# Mutating a nanobody against an MPN domain-containing protein

Target, an MPN domain-containing protein: MAALHLPARLRDRILTLAQKGYPEEVCGLLLGRQEADTVAVCDLHETRNVHPDRTADRFLIEPQDYLGAERAAVERGLQVVGVWHSHPDHPACPSATDLEFAWPGWSYPIVSVNSGVATELRSWRLDGEVFSEEEMFP

Starting nanobody, numbered sequentially along the chain: QVQLVESGGGLVQAGGSLRLSCVVSGSIGNVIYMGWYRQAPGKQRELVAAIYPVGYIEYVDSVKGRFTISKDNAKKTVYLQMNSLKPEDTADYFCNLREYPGGPEDVWGQGTQVTVSS

Structure prediction before any mutation:
Amino acid sequence: MAALHLPARLRDRILTLAQKGYPEEVCGLLLGRQEADTVAVCDLHETRNVHPDRTADRFLIEPQDYLGAERAAVERGLQVVGVWHSHPDHPACPSATDLEFAWPGWSYPIVSVNSGVATELRSWRLDGEVFSEEEMFP
Amino acid sequence: QVQLVESGGGLVQAGGSLRLSCVVSGSIGNVIYMGWYRQAPGKQRELVAAIYPVGYIEYVDSVKGRFTISKDNAKKTVYLQMNSLKPEDTADYFCNLREYPGGPEDVWGQGTQVTVSS
Repeated sequence: MAALHLPARLRDRILTLAQKGYPEEVCGLLLGRQEADTVAVCDLHETRNVHPDRTADRFLIEPQDYLGAERAAVERGLQVVGVWHSHPDHPACPSATDLEFAWPGWSYPIVSVNSGVATELRSWRLDGEVFSEEEMFP
Repeated sequence: QVQLVESGGGLVQAGGSLRLSCVVSGSIGNVIYMGWYRQAPGKQRELVAAIYPVGYIEYVDSVKGRFTISKDNAKKTVYLQMNSLKPEDTADYFCNLREYPGGPEDVWGQGTQVTVSS
């Protein structure tokens, strides 16, 4: 059963970044380890969003930012284990675009930011042909 | 364990098209990339195309504009659409994925032969 271990301090950072970015969609990378069916998040890798068109269901991570995060993770004995992103004024549910670009084994936390206030954080994993919600803890 | 099975190779005339498929089965951990390599007789294996998380895609210069890599999560399949084929594209084509350093380094398929006649 898929689960995400997202320590409270990292969860709070995600909520803060998402609110600070409102009304724009923002995103970042999760660094951690895969431990059986659990993704254990150890740190966030912040990405500077350079995107010409920001919508509720669209985010862009530059390839060089991804590759840099991969290198930083390996140097610490970690790996990139997922991507979080915000949905300004939309539910914390994955879009068809999110599913199309989903990567096997990664966790996808989505934070809904309604009128500048983070109201919901849910996490998803690719499960065969669809996203399935995973449990978050603590 | 992860297994990769390629298909779609064959004989085609120069200027023609082929679509290679790589079906991924088994349990997949965290993956750095999925891609296609090729090896012509007497040559070293070279990267053709790779797809990374977040939609980043690489191509070797010689195939840019002619080949397209794509992924279908529903079918657990990685495709290589090869258009405007040239005799120099003749090679064995191998599907590949690379896991993070804590798992197996690389997983390879058995390959599928592409022959482009002039």

All structures and mutation effects below were predicted by computer, not measured.

## G29Y and Y33S

For the G29Y and Y33S variant, predicted binding to the target improved greatly. Both mutations sat in the binder's CDR1 loop. G29 had only grazed the target's P104, whereas Y29 rested against its Q34. Position 33 stayed at the fringe of the target's W103, and the binder's V31 stopped packing against that tryptophan.

The gain could have come from the new contact, from shedding a bulky ring that did little at the interface, or from both. This variant became the current lead.

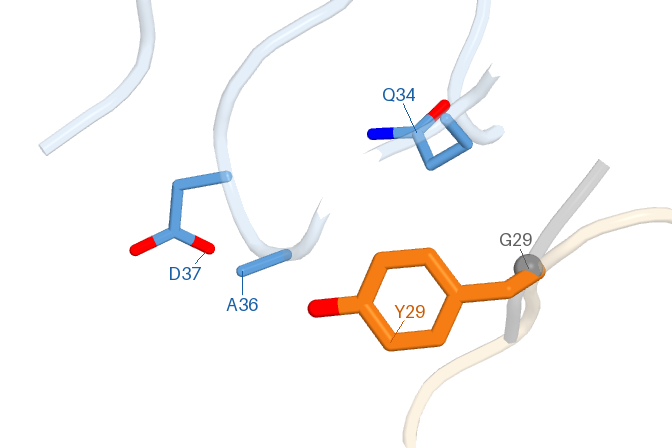
G29Y, with the old side chain in gray, the new one in orange and target residues Q34, A36 and D37 in blue. Throughout, dashed lines are the polar contacts of just the one model drawn; the description keeps to bonds found in a majority of the models.

## S33F

Given S33F, binding was expected to diminish. Like serine, phenylalanine at this CDR1 position only brushed the target's W103, so the contacts did not explain the loss. One possibility is that a large ring was awkward to accommodate and offered nothing in return. S33 stayed.

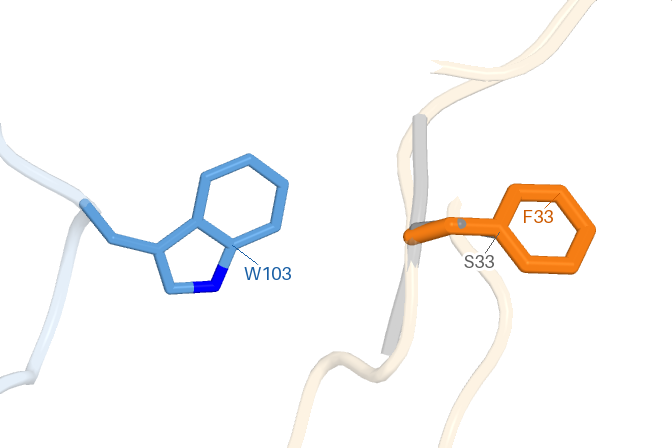
S33F beside the target's W103.

## P53V and G55S

For P53V with G55S, both in CDR2, the predicted verdict was strongly unfavorable. P53 had nestled against the target's aromatic Y66, W103 and W106, while G55 had no consistent partner. With both replaced, the nanobody could not be placed reliably on the target.

Proline restricts the backbone and glycine permits unusual turns, so either mutation might have distorted the loop. Neither was kept.

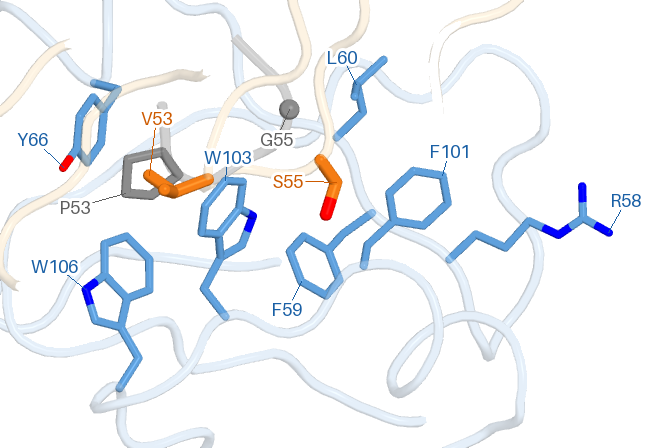
P53V and G55S, with target residues including F59, Y66, W103 and W106.

## Y56W

The Y56W variant brought a loss of predicted affinity. In CDR2, Y56 had lain against the target's P63 and L67, but tryptophan retained only P63. The larger ring system apparently fitted this helical surface less well, and the current lead was unchanged.

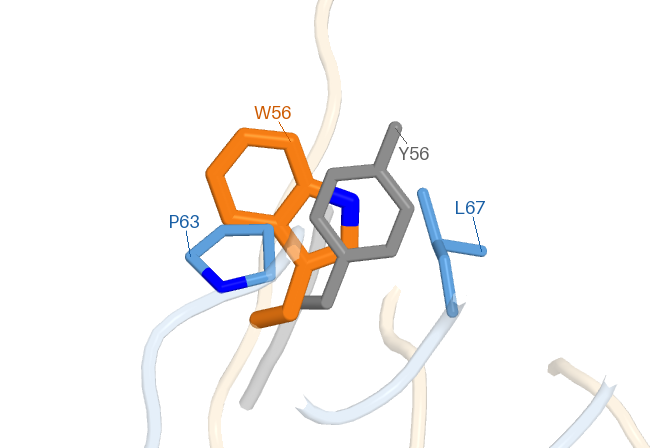
Y56W with the target's P63 and L67.

## I32L

Modelled binding under I32L was roughly preserved. Both side chains at this CDR1 position made only glancing contact with the target's Y66, E70 and W103, which may be why their different branching mattered little. Packing was lost between the binder's N30 and the target's Q79, and between the binder's Y100 and the target's V74, at no clear cost. The current lead kept I32.

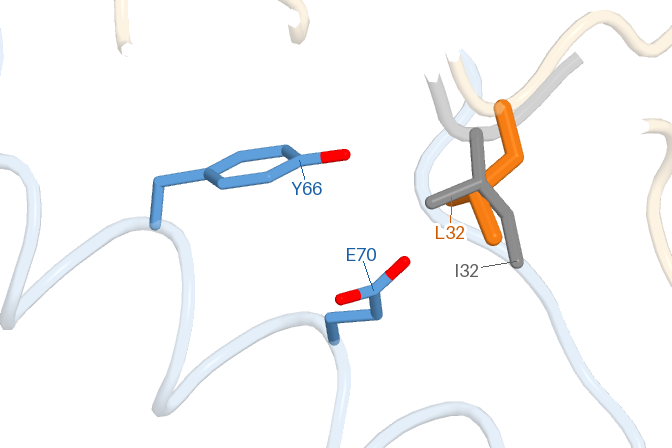
I32L near the target's Y66 and E70.

## I51T and Y100R

With I51T and Y100R, computed affinity declined. In CDR3, Y100 had packed against the target's E70, V74 and Q79 and hydrogen-bonded to the backbone of V80. Arginine kept only Q79, a residue against which the binder's N30 no longer packed. In CDR2, T51 engaged the target's W103 more closely than isoleucine had.

Losing the tyrosine's contacts seemed the likelier cause, although the mutations were not tested separately. Both were dropped.

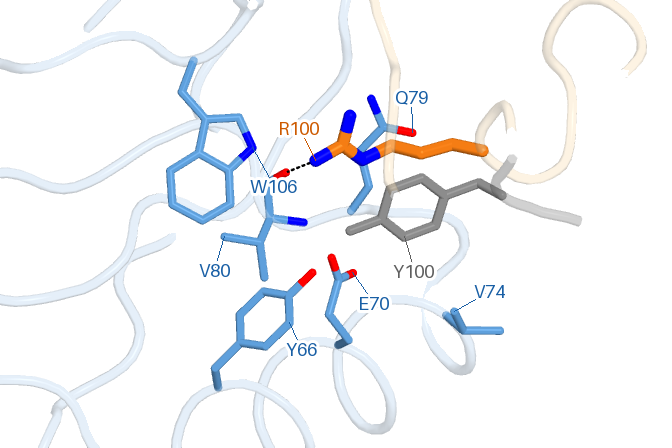
Y100R, with target residues including E70, V74, Q79 and V80.

## Y29F

For the Y29F variant, predicted binding persisted about unchanged. Phenylalanine met the target's Q34 as tyrosine had, suggesting that the hydroxyl added little at this CDR1 position. Y29 remained in the current lead.

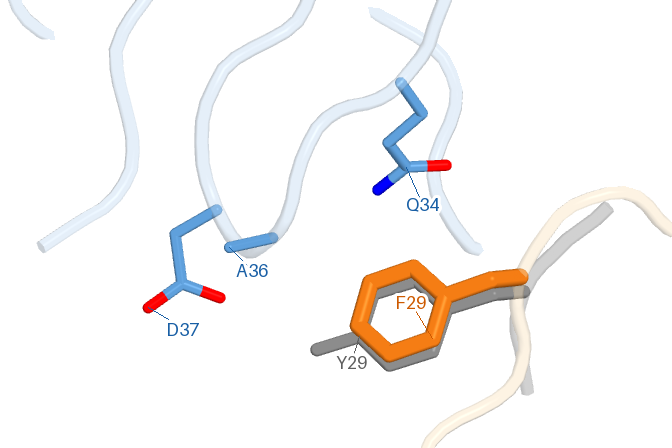
Y29F with the target's Q34, A36 and D37.

## S33F and V54I

Given S33F together with V54I, weaker binding was expected. F33 lacked even the faint contact that serine had made with the target's W103. In CDR2, I54 met the same target residues as valine: I61, Y66 and W106.

S33F had already been unfavorable alone and could account for the decline, leaving the effect of V54I uncertain. Neither was carried forward.

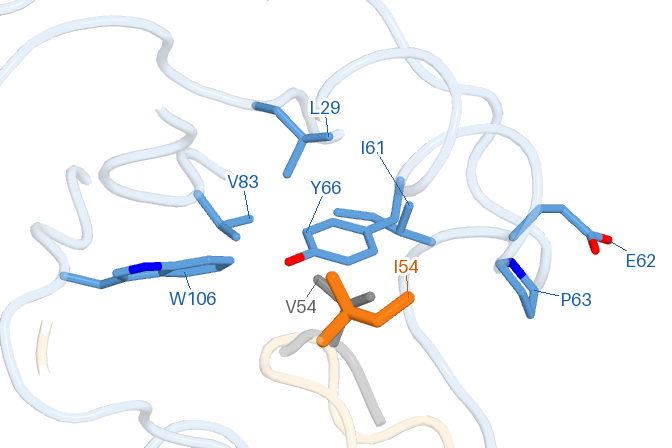
V54I among target residues including I61, Y66 and W106.

## P53Y and Y100D

The computed verdict on P53Y with Y100D was heavily unfavorable. No dependable binding arrangement emerged, so the new contacts could not be read.

The pair removed both the CDR2 proline seated against the target's Y66, W103 and W106 and the CDR3 tyrosine that reached its V80 backbone. Tyrosine may have been too large for the proline's place, and aspartate may have been repelled by the target's E70, but the blame could not be divided. The current lead stood.

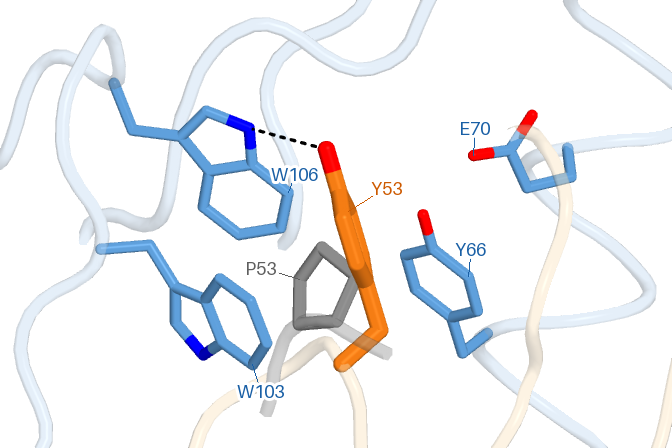
P53Y with the target's Y66, E70, W103 and W106.

## V54L

V54L produced a gain in predicted affinity. Leucine contacted the same target residues as valine, I61, Y66 and W106, and its longer side chain plausibly filled this hydrophobic patch more snugly.

The gain came despite the binder's N30 losing a hydrogen bond to the target's Q79, and its Y100 losing contact with the target's E70. V54L joined G29Y and Y33S in the current lead.

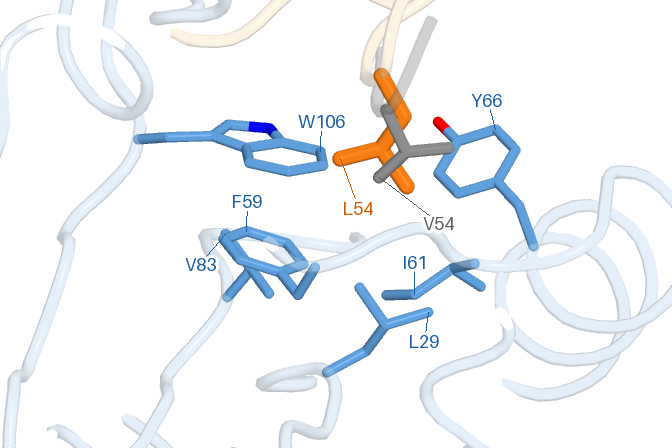
V54L among target residues including I61, Y66, V83 and W106.

## L54N and Y56F

Under L54N and Y56F, modelled binding was severely impaired. N54 formed a hydrogen bond to the backbone of the target's I61 but gave up leucine's packing against I61, Y66 and W106. F56 kept tyrosine's contact with the target's P63, and the binder's Y52 gained one with Y66.

A polar amide is costly to strip of water, and its hydrogen bond probably did not repay the lost hydrophobic packing. The pair was discarded.

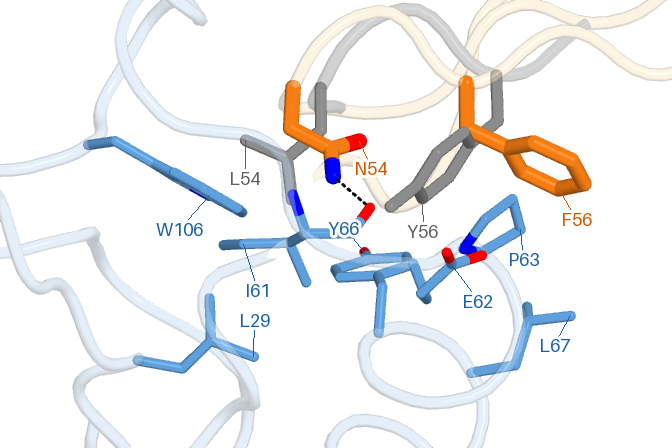
L54N and Y56F, with target residues including I61, P63, Y66 and W106.

## Y56F

For Y56F alone, predicted affinity improved. Where tyrosine had packed only against the target's P63, phenylalanine also reached E62 and Y66, perhaps because the ring could settle closer without its hydroxyl. The binder's N30 also regained its hydrogen bond to the target's Q79.

This variant differed from the previous one only at position 54, which pinned that large loss on L54N. Y56F was added to the current lead.

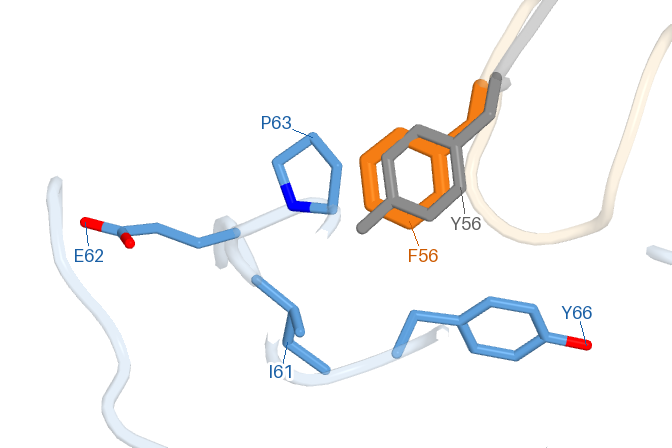
Y56F with the target's I61, E62, P63 and Y66.

## Y100T

In the Y100T variant, binding was predicted to deteriorate sharply. Threonine packed against the target's Q79 and hydrogen-bonded to it, but lost tyrosine's reach to V74 and the V80 backbone.

The changes spread to CDR1, where N30 lost its hydrogen bonds to the target's W103, W106 and V80 backbone, although Y29 picked up contact with the target's Q34. The tyrosine in CDR3 may therefore have helped hold CDR1 in position. Y100 was retained.

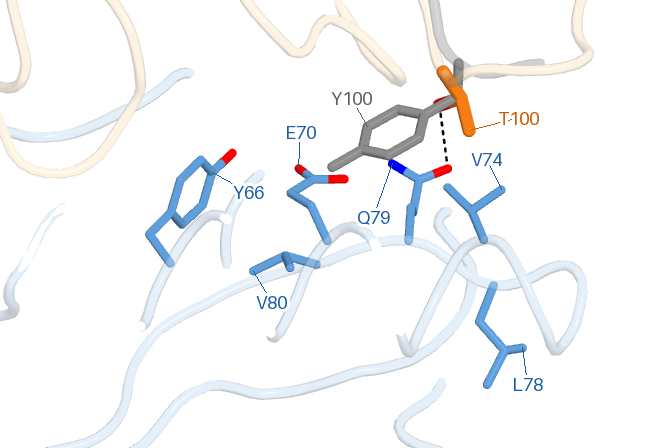
Y100T, with target residues including V74, Q79 and V80.

## P101L

Given P101L, binding was expected to be much diminished. This CDR3 proline had leaned on the target's V74, whereas leucine found no lasting contact. The binder's N30 again lost its hydrogen bonds to the target's W103, W106 and V80 backbone. Proline's rigidity probably supported a loop shape that leucine could not maintain, and P101 stayed.

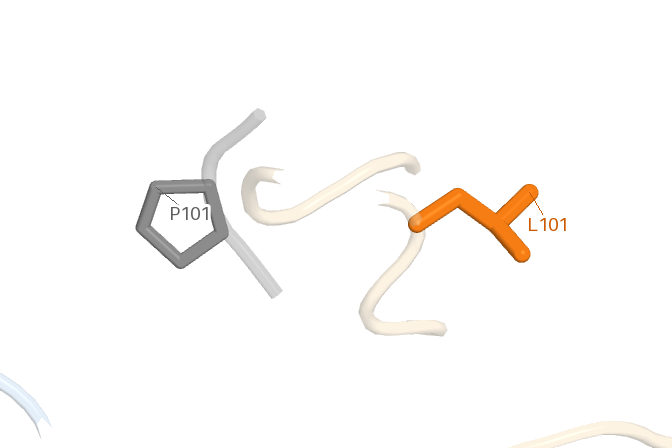
P101L, with the old binder laid onto the new pose and no target residue close enough to draw.

## Y100V

For Y100V, the predicted verdict was again strongly unfavorable. Valine kept the target's Q79 but missed V74 and could not replace the hydrogen bond to the V80 backbone. The same N30 hydrogen bonds disappeared, and a new contact between the binder's L54 and the target's V83 did not compensate.

Valine and threonine share a short, branched shape, so their similar outcomes pointed to insufficient reach, whatever the polarity. The current lead kept Y100.

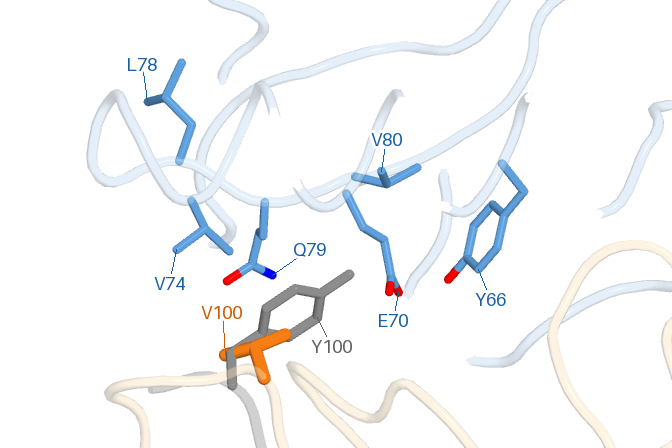
Y100V, with target residues including E70, V74, Q79 and V80.

## F56W

F56W led to a loss of computed affinity. Tryptophan held on to the target's P63 and added L67, but gave up E62 and Y66. Elsewhere, the binder's V31 regained packing against the target's W103. As with Y56W, the larger ring seemed a poorer match for this surface, and F56 was kept.

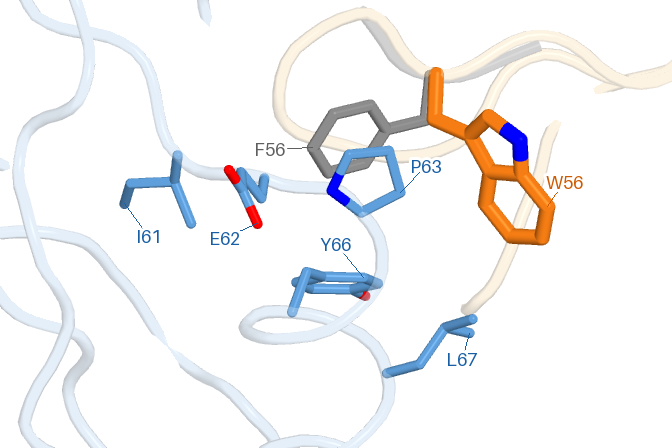
F56W with the target's I61, E62, P63, Y66 and L67.

## What this target wants from a binder

The best design overall carried G29Y, Y33S, V54L and Y56F. It was predicted to bind far better than the starting nanobody, with a confidently modelled interface.

Final sequence: QVQLVESGGGLVQAGGSLRLSCVVSGSIYNVISMGWYRQAPGKQRELVAAIYPLGFIEYVDSVKGRFTISKDNAKKTVYLQMNSLKPEDTADYFCNLREYPGGPEDVWGQGTQVTVSS

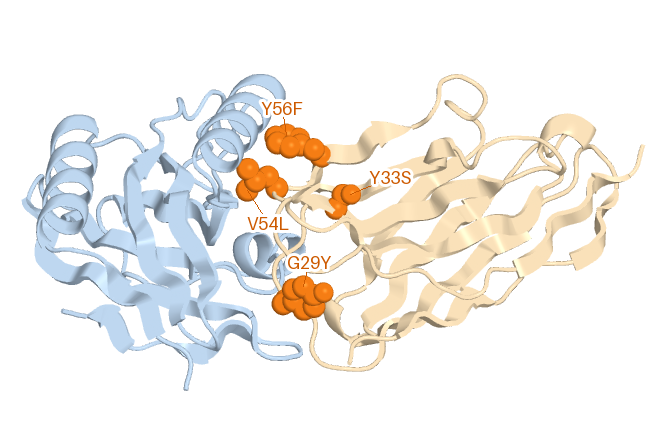
The whole final complex, with the target in pale blue, the binder in pale orange and side chains that differ from the start as orange spheres.

The predictions favored a closely fitted, hydrophobic CDR2. The binder's P53 lay against the target's Y66, W103 and W106. At position 54, leucine suited the target's I61, Y66 and W106 better than valine, and far better than asparagine. At position 56, beside the target's P63, phenylalanine beat both tyrosine and tryptophan.

In CDR3, they favored keeping Y100 and P101, which covered the target's V74 while the tyrosine hydrogen-bonded to the V80 backbone. Both appeared to support the binder's N30 and its hydrogen bonds to the target's V80, W103 and W106. The binder's M34 packed against the target's W103 and P104, and framework residues K71 and N73 hydrogen-bonded to the backbone of the target's A102, though none of these three, nor N30, was mutated. Elsewhere in CDR1, tyrosine and phenylalanine served about equally at position 29, and serine was preferred to phenylalanine at 33.

The predictions argued against a polar amide at binder position 54, an oversized ring at 56, short side chains at 100 and leucine in place of P101. They also urged caution with P53, whose replacement, tested only alongside other mutations, left no reliable complex.